# A minibinder against the strand edge of an acylphosphatase

A phenylalanine on an exposed β-strand sits at the centre of this site on the target, an acylphosphatase from Candidatus Micrarchaeota. Around it lie a tryptophan, a tyrosine and several glutamates. Every structure and change in binding described here came from a computer prediction, and none was observed in an experiment.

Target sequence: MVFAIHIQVFGAVQGVFFRANTQAMASKLNLVGWVTNKKDGSVEILAEGSRSSLEKLLEWCYHGPENAHVKELEFAWVEPKNNSKEFSVIR

Starting minibinder, 64 residues: QRLYLRIRFRPDDASVDEALDALRRIARRAGLPPEQVESAREEILARAAEPGTPGYIRLEFASR

Structure prediction before any mutation:
């Protein structure tokens, strides 16, 4: 069964390779979707796939890559769109 | 060092059920204090009864 999660990551999270590491983790977990930097300094993620893989991605976001400092996460389970074939970094 | 986790949900049954399940799973894996878990559960249910407003609960746990 396919699930979807929307995640927003707050803290010192831009300029620390958060997006590239999210893409690598999501691809390893066989997730599709995207990650982007927001103008407010946060990182926004939409991911679709198995519930267990999405939970692993969410837990990884608690800390992010080594140089990140995650202060707050916001997430919601959302309806999957089922129209992505890969996990992409977008602007 | 502390991490805050916000669970967003809509005031509809499916979204509330997903938020309650997420709370339960996160609390188990992170070992959250039982009183924080029960307070968060009550907050989800209370906000679910208020139409037209997206709900949030906020959890605090030590990040290690």

In the starting model, the binder's first strand paired with the target's strand through backbone hydrogen bonds to target K71, L73 and F75. Binder L5, I7, A22 and I26 surrounded target F75, while binder arginines reached target E72 and E74. Each trial applied one or two swaps to the parent sequence, meaning the best design at that point, and was judged against it.

## The tail and the first helix

Trial 1 made the swap S63D in the binder's tail, where the serine had hydrogen-bonded to target H63. Predicted binding was stronger, and the swap was carried forward. The aspartate found no lasting partner, and contacts from binder E18 to target W77 and binder Y56 to target E74 disappeared, so the contacts did not explain the gain.

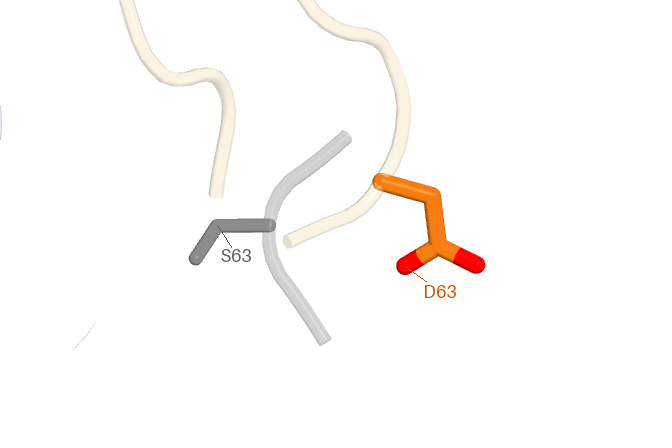
S63D, with the old binder laid onto the new pose, the old side chain gray and the new one orange; target residues, blue in other close-ups, are too distant to be drawn. Each close-up shows one of several predicted models, with close polar atoms joined by dashes; only those that persist from model to model count as bonds in the text.

Trial 2 combined A22S in the first helix with L32M in a loop. The alanine had rested against target F75, while the leucine had no regular contact with the target. The pair ranked better, and both swaps entered the parent sequence.

Binder S22 stayed against target F75 and added a hydrogen bond to target W77, which binder E18 also touched again. M32 stayed off the interface, and binder L3, R25 and F61 lost contacts with target E72, R51 and Y62, respectively. A hydroxyl small enough to fit beside the aromatic rings was a plausible source of the gain, although neither swap was tested alone.

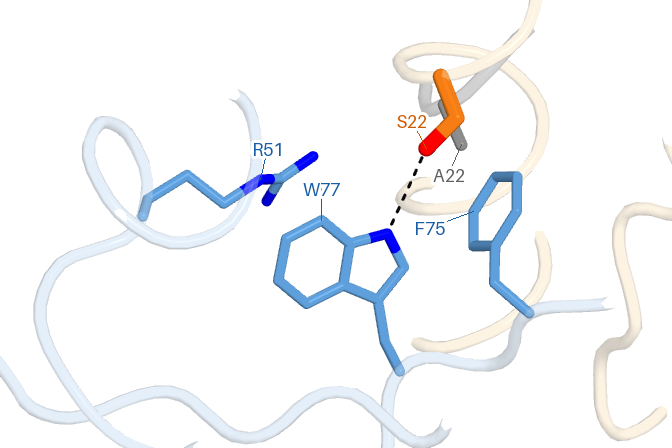
A22S beside target R51, F75 and W77.

## The paired strand and its helical flank

Trial 3 introduced R6Y in the first strand, where the arginine had formed salt bridges with target E72 and E74. The modelled interaction got far weaker, and the swap was dropped. Tyrosine preserved the backbone pairing and still lay against both glutamates, but the salt bridges were gone, as was the one from binder R58 to target E72. This acidic patch appeared to need positive charge, which a neutral ring could not supply.

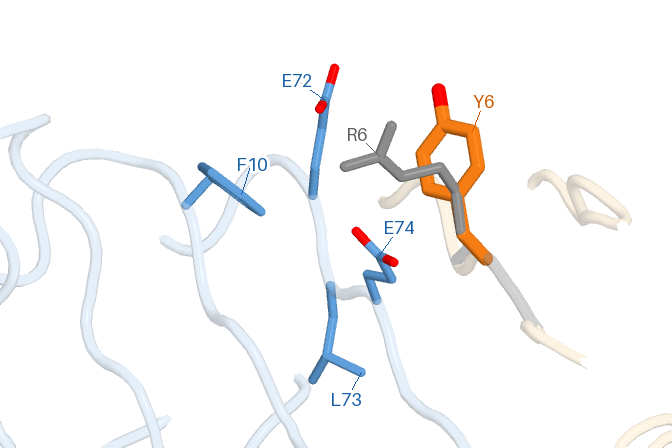
R6Y with target F10, E72, L73 and E74.

In trial 4, R6A shortened the same salt-bridging arginine, and I26Q replaced a helix residue that had touched target F75. The variant ranked far worse and was set aside. It could not be placed reliably on the target, so its contacts were unknown. Either the lost charge or a polar amide beside the phenyl ring could have been responsible.

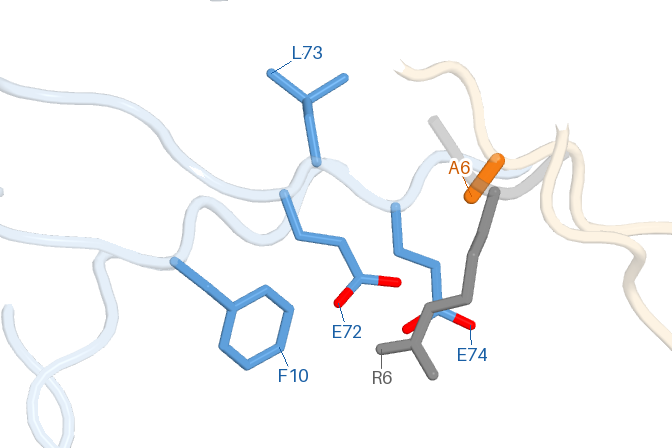
R6A laid onto the earlier design's pose, near target F10, E72, L73 and E74.

Trial 5 tested E18A, at a helix position that had leaned on target W77. Predicted binding was far weaker, so the glutamate stayed. Alanine still touched the tryptophan, but binder L5 left target Y62, binder R25 moved away from target R51, and binder R29 gained a hydrogen bond to target H63. These shifts gave no clear explanation, though the glutamate may have offset the positive charge around target R51.

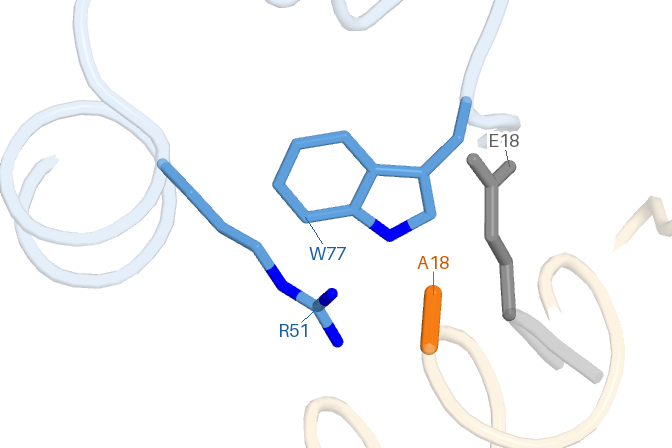
E18A next to target R51 and W77.

Trial 6 paired Y4R with I26Y. Binder Y4 had lain against target E72 while its backbone bonded to target K71 and L73, and binder I26 had covered target F75. This design ranked far worse and was not kept.

R4 retained the backbone bonds and added a salt bridge to target E72. Binder Y26, however, met target Y62 instead of F75, and binder L5 lost its contact with that tyrosine. Disturbed packing around the phenylalanine may have outweighed the new charge pair, but the two effects were not separated.

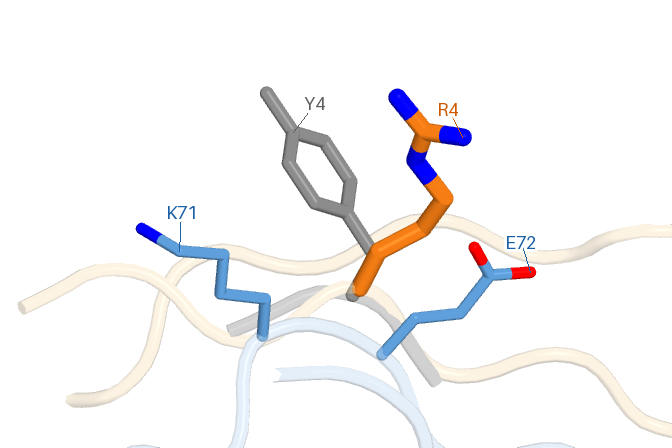
Y4R alongside target K71 and E72.

Trial 7 made the swap R8Y. The arginine had lain across target E74 and A76, forming a salt bridge with the glutamate. The modelled interaction got weaker, and R8 was retained. Tyrosine kept both neighbours and the backbone bond to target F75, but lacked the charge pairing, a likely cause of the decline. Elsewhere, binder L5 lost target F75 and binder R6 lost its close fit against target E72, while binder R29 reached target Y62.

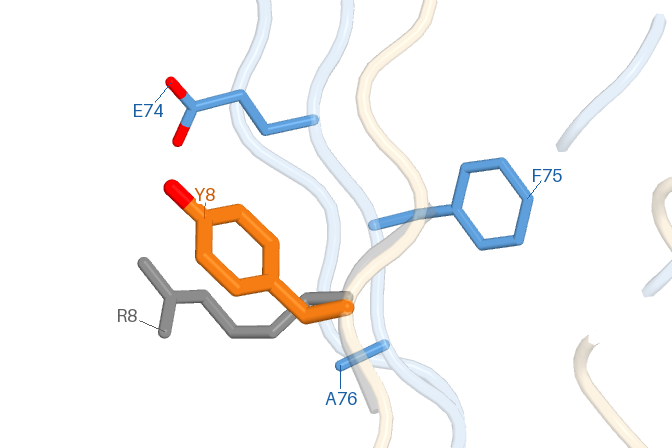
R8Y with target E74, F75 and A76.

## Along the target's helix

Trial 8 applied D63T to the tail aspartate, which had no steady partner on the target. Predicted binding became stronger, and T63 joined S22 and M32 in the parent sequence. The threonine nestled against target Y62 and H63. Binder F61 regained target Y62 as binder L5 lost it, and binder L3 regained target E72. Threonine's small, branched side chain probably helped seat the tail against the two rings.

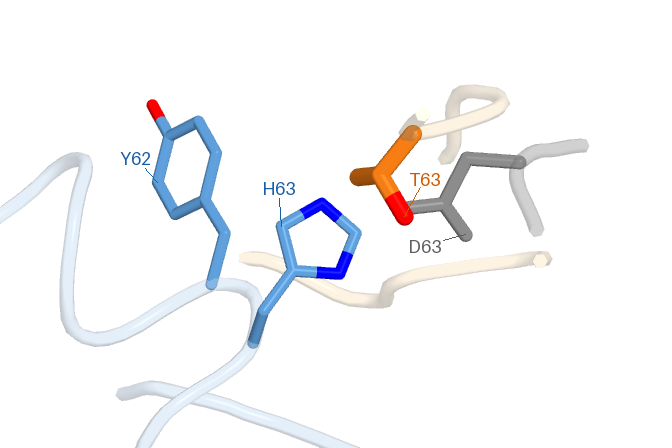
D63T beside target Y62 and H63.

Trial 9 tested R29K, where the arginine had lain against target E59 and formed a salt bridge with it. The ranking was essentially unchanged, and the parent sequence kept R29. Lysine reproduced both interactions, suggesting that either long, positive side chain could serve.

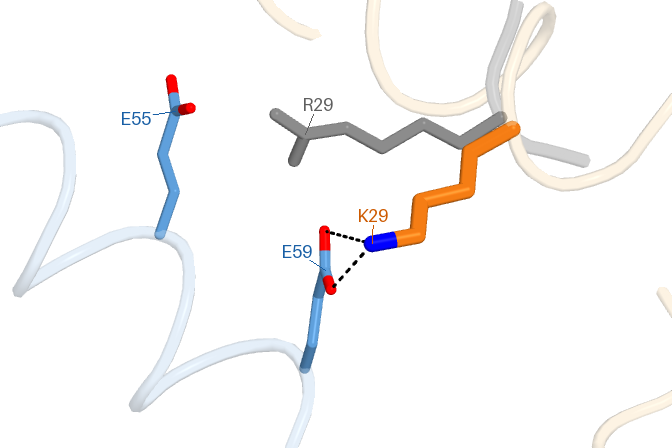
R29K near target E55 and E59.

## The aromatic patch and its surroundings

Trial 10 brought together S22G and R58M. The serine had touched target F75 and hydrogen-bonded to target W77, while the arginine, on the second strand, had paired with target E72. Predicted binding was far weaker, and both swaps were discarded. No dependable bound arrangement emerged. Glycine lacks the hydroxyl and tends to loosen helices, and methionine lacks the charge, so either could have contributed.

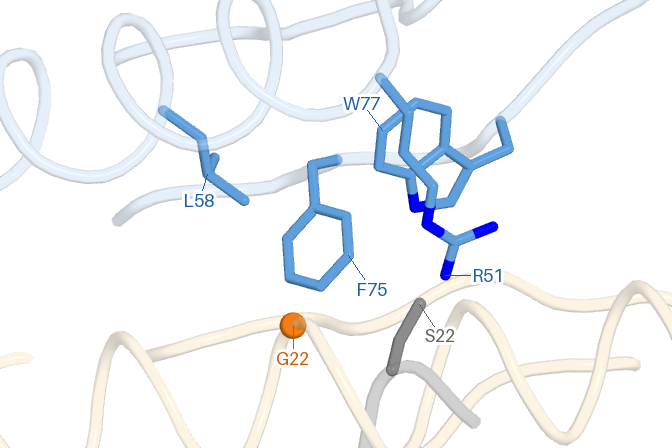
S22G among target R51, L58, F75 and W77.

Trial 11 changed only that serine next to target F75 and W77, through S22V. It ranked far worse, leaving S22 in place, and the binder's position on the target became uncertain. Valine's side chain cannot form the hydrogen bond, and its branched shape may have crowded a space that had accommodated alanine and serine.

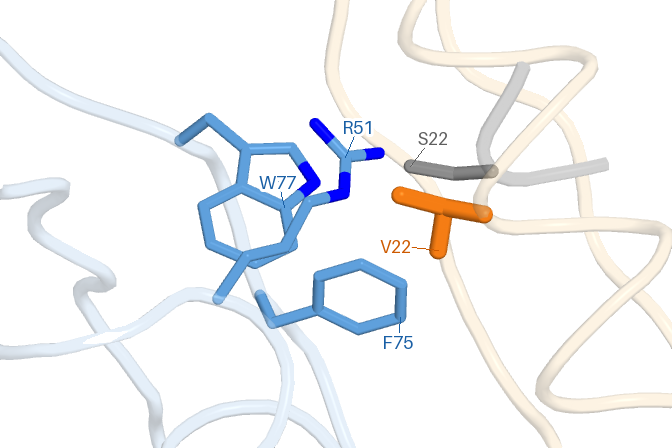
S22V with target R51, F75 and W77.

Trial 12 combined R10K, at a loop residue that had only grazed target W77, with D21P, at a helix residue that had formed a salt bridge with target R51. The modelled interaction got much weaker, and neither swap was adopted. The complex was too uncertain to read contacts from. Proline was the likelier culprit, since it removes the charge and disrupts helical hydrogen bonding, but it was not tested alone.

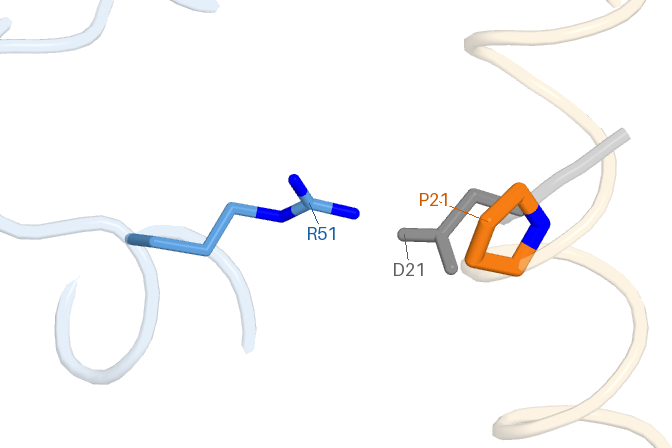
D21P laid onto the earlier design's pose, near target R51.

In trial 13, Y4R at the strand position beside target E72 was accompanied by S22F at the serine beside target F75 and W77. The variant ranked far worse and was dropped, with no trustworthy placement on the target. A phenyl ring probably needed more room than position 22 offered, although Y4R could have shared the blame.

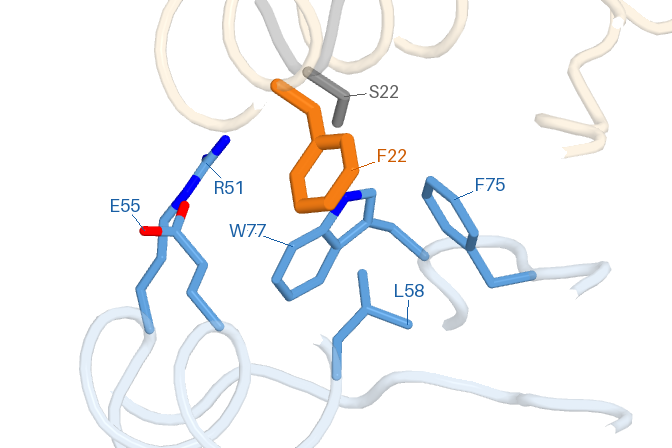
S22F among target R51, E55, L58, F75 and W77.

Trial 14 introduced I7R, replacing a first-strand isoleucine that had pressed against target F75. Predicted binding was much weaker, so I7 remained. The model did not settle on a convincing complex. Although arginine suited the neighbouring positions 6 and 8, side chains alternate sides along a strand, and this one likely pushed a charge into the hydrophobic cluster.

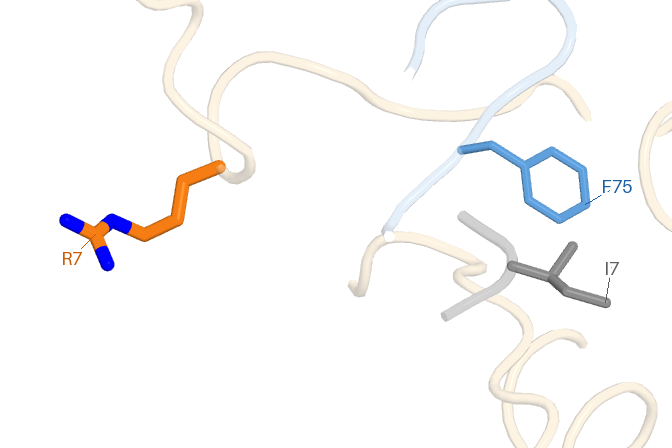
I7R laid onto the earlier design's pose, beside target F75.

Trial 15 made the swap F61S on the second strand, where the phenylalanine had rested on target Y62. This ranked far worse, and F61 was kept. Serine made no lasting contact with the target. Binder L5 shifted from target F75 to Y62, and binder L3 picked up target V70. The large ring seemed both to cover the tyrosine and to organise the nearby hydrophobic side chains.

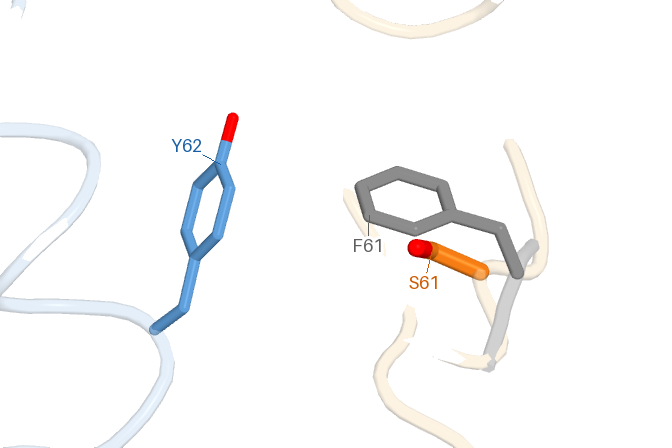
F61S next to target Y62.

## The charged surfaces and the tail

Trial 16 paired S15D in the first helix with E42R in the second, and neither original residue had consistently touched the target. The modelled interaction got weaker, so the parent sequence stood. The new residues also stayed clear of the target, leaving the decline unexplained by contacts.

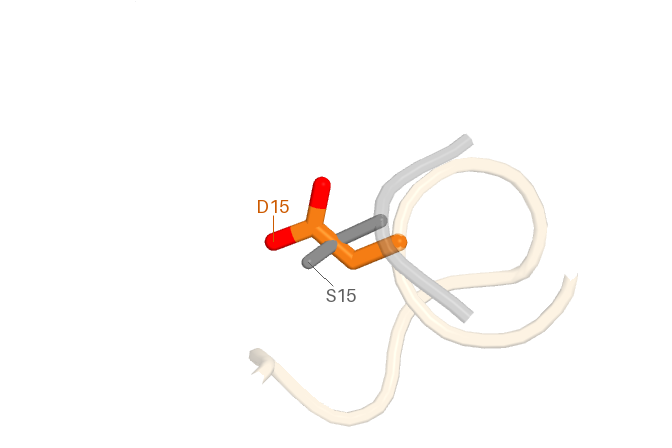
S15D, with no target residue close enough to be drawn.

Trial 17 combined R6I and E18Y. Binder R6 had bridged to target E72 and E74, while E18, in this parent sequence, had both touched target W77 and formed a salt bridge with target R51. Predicted binding was far weaker, and the pair was rejected.

I6 maintained the strand pairing and still touched the glutamates, and Y18 spread over target F3, R51 and W77, but neither could form a salt bridge. Binder R25 also lost its bridge to target E55, and binder T63 left target Y62. As with the separate swaps at positions 6 and 18, contact alone appeared to be a poor substitute for charge.

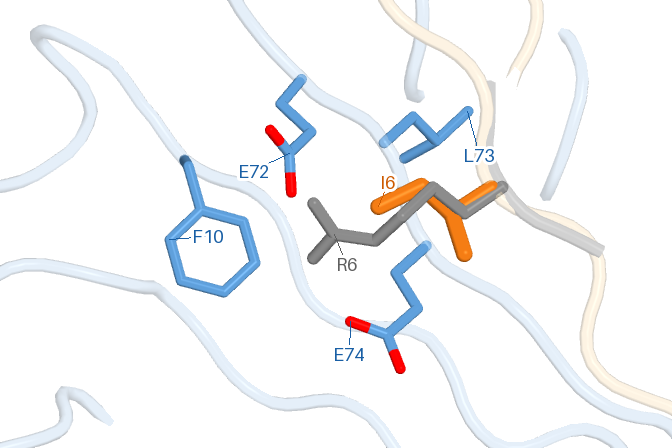
R6I with target F10, E72, L73 and E74.

Trial 18 joined E50R, in a loop with no steady target contact, to T63D, at the threonine lying against target Y62 and H63. The design ranked far worse and was not carried forward. Neither new residue engaged the target. Losing the threonine's contacts was a likely cost, consistent with trial 8, but the share due to E50R was unknown.

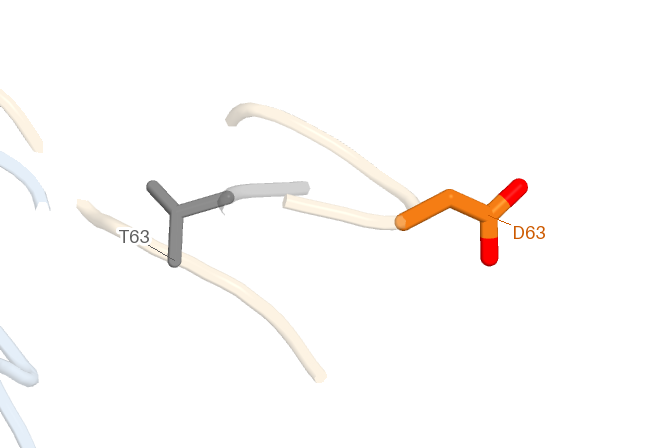
T63D, with the old binder laid onto the new pose and no target residue near enough to be drawn.

Trial 19 tested T63H on its own, again replacing the threonine beside target Y62 and H63. The modelled interaction got weaker, and threonine stayed. The binder's new histidine touched and hydrogen-bonded to target H63, but neither it nor binder F61 contacted target Y62. Covering that tyrosine may have mattered more than adding a hydrogen bond.

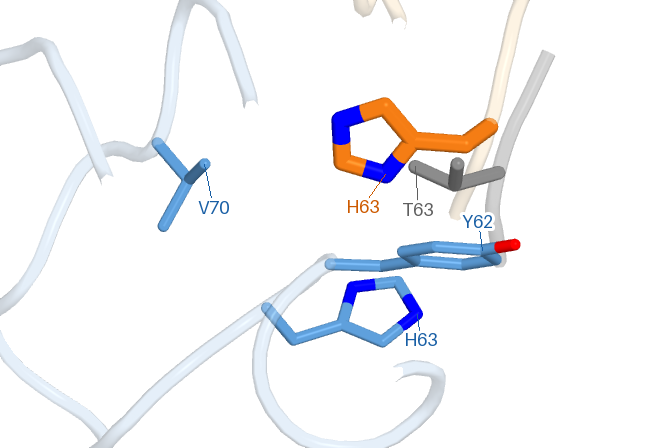
T63H beside target Y62, H63 and V70.

## The interface as a whole

The best design came from trial 8 and differed from the start by A22S, L32M and S63T. It ranked far better than the starting minibinder, and its interface was predicted with confidence.

Final sequence: QRLYLRIRFRPDDASVDEALDSLRRIARRAGMPPEQVESAREEILARAAEPGTPGYIRLEFATR

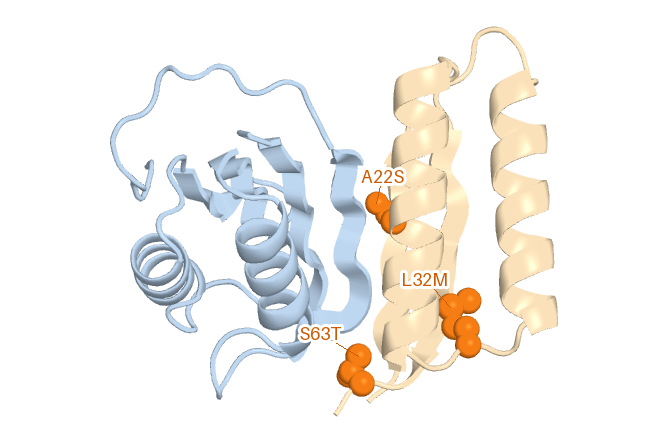
The whole final complex, with the target pale blue, the binder pale orange and the side chains that differ from the start as orange spheres.

The predictions favored a binder whose strand paired with the backbone of target K71, L73 and F75 and presented two distinct faces. On one, binder R6 and R8, supported by R58, supplied positive charge to target E72 and E74. On the other, hydrophobic L5 and I7 joined helix residue I26 around target F75. Binder position 22 needed to be small, and the best design used serine there to reach target W77.

Around that centre, the favored design had acidic binder residues at 18 and 21 facing target R51, and arginine at 25 facing target E55. Either arginine or lysine served at binder position 29, opposite target E59. Target Y62 was best covered by the binder's aromatic F61 together with threonine at 63.

The predictions argued against neutralising the strand arginines or binder E18, putting charge at position 7, enlarging position 22 or shrinking position 61. Proline in the first helix and polar or bulky residues at 26 also looked unfavorable, though that evidence came only from paired swaps.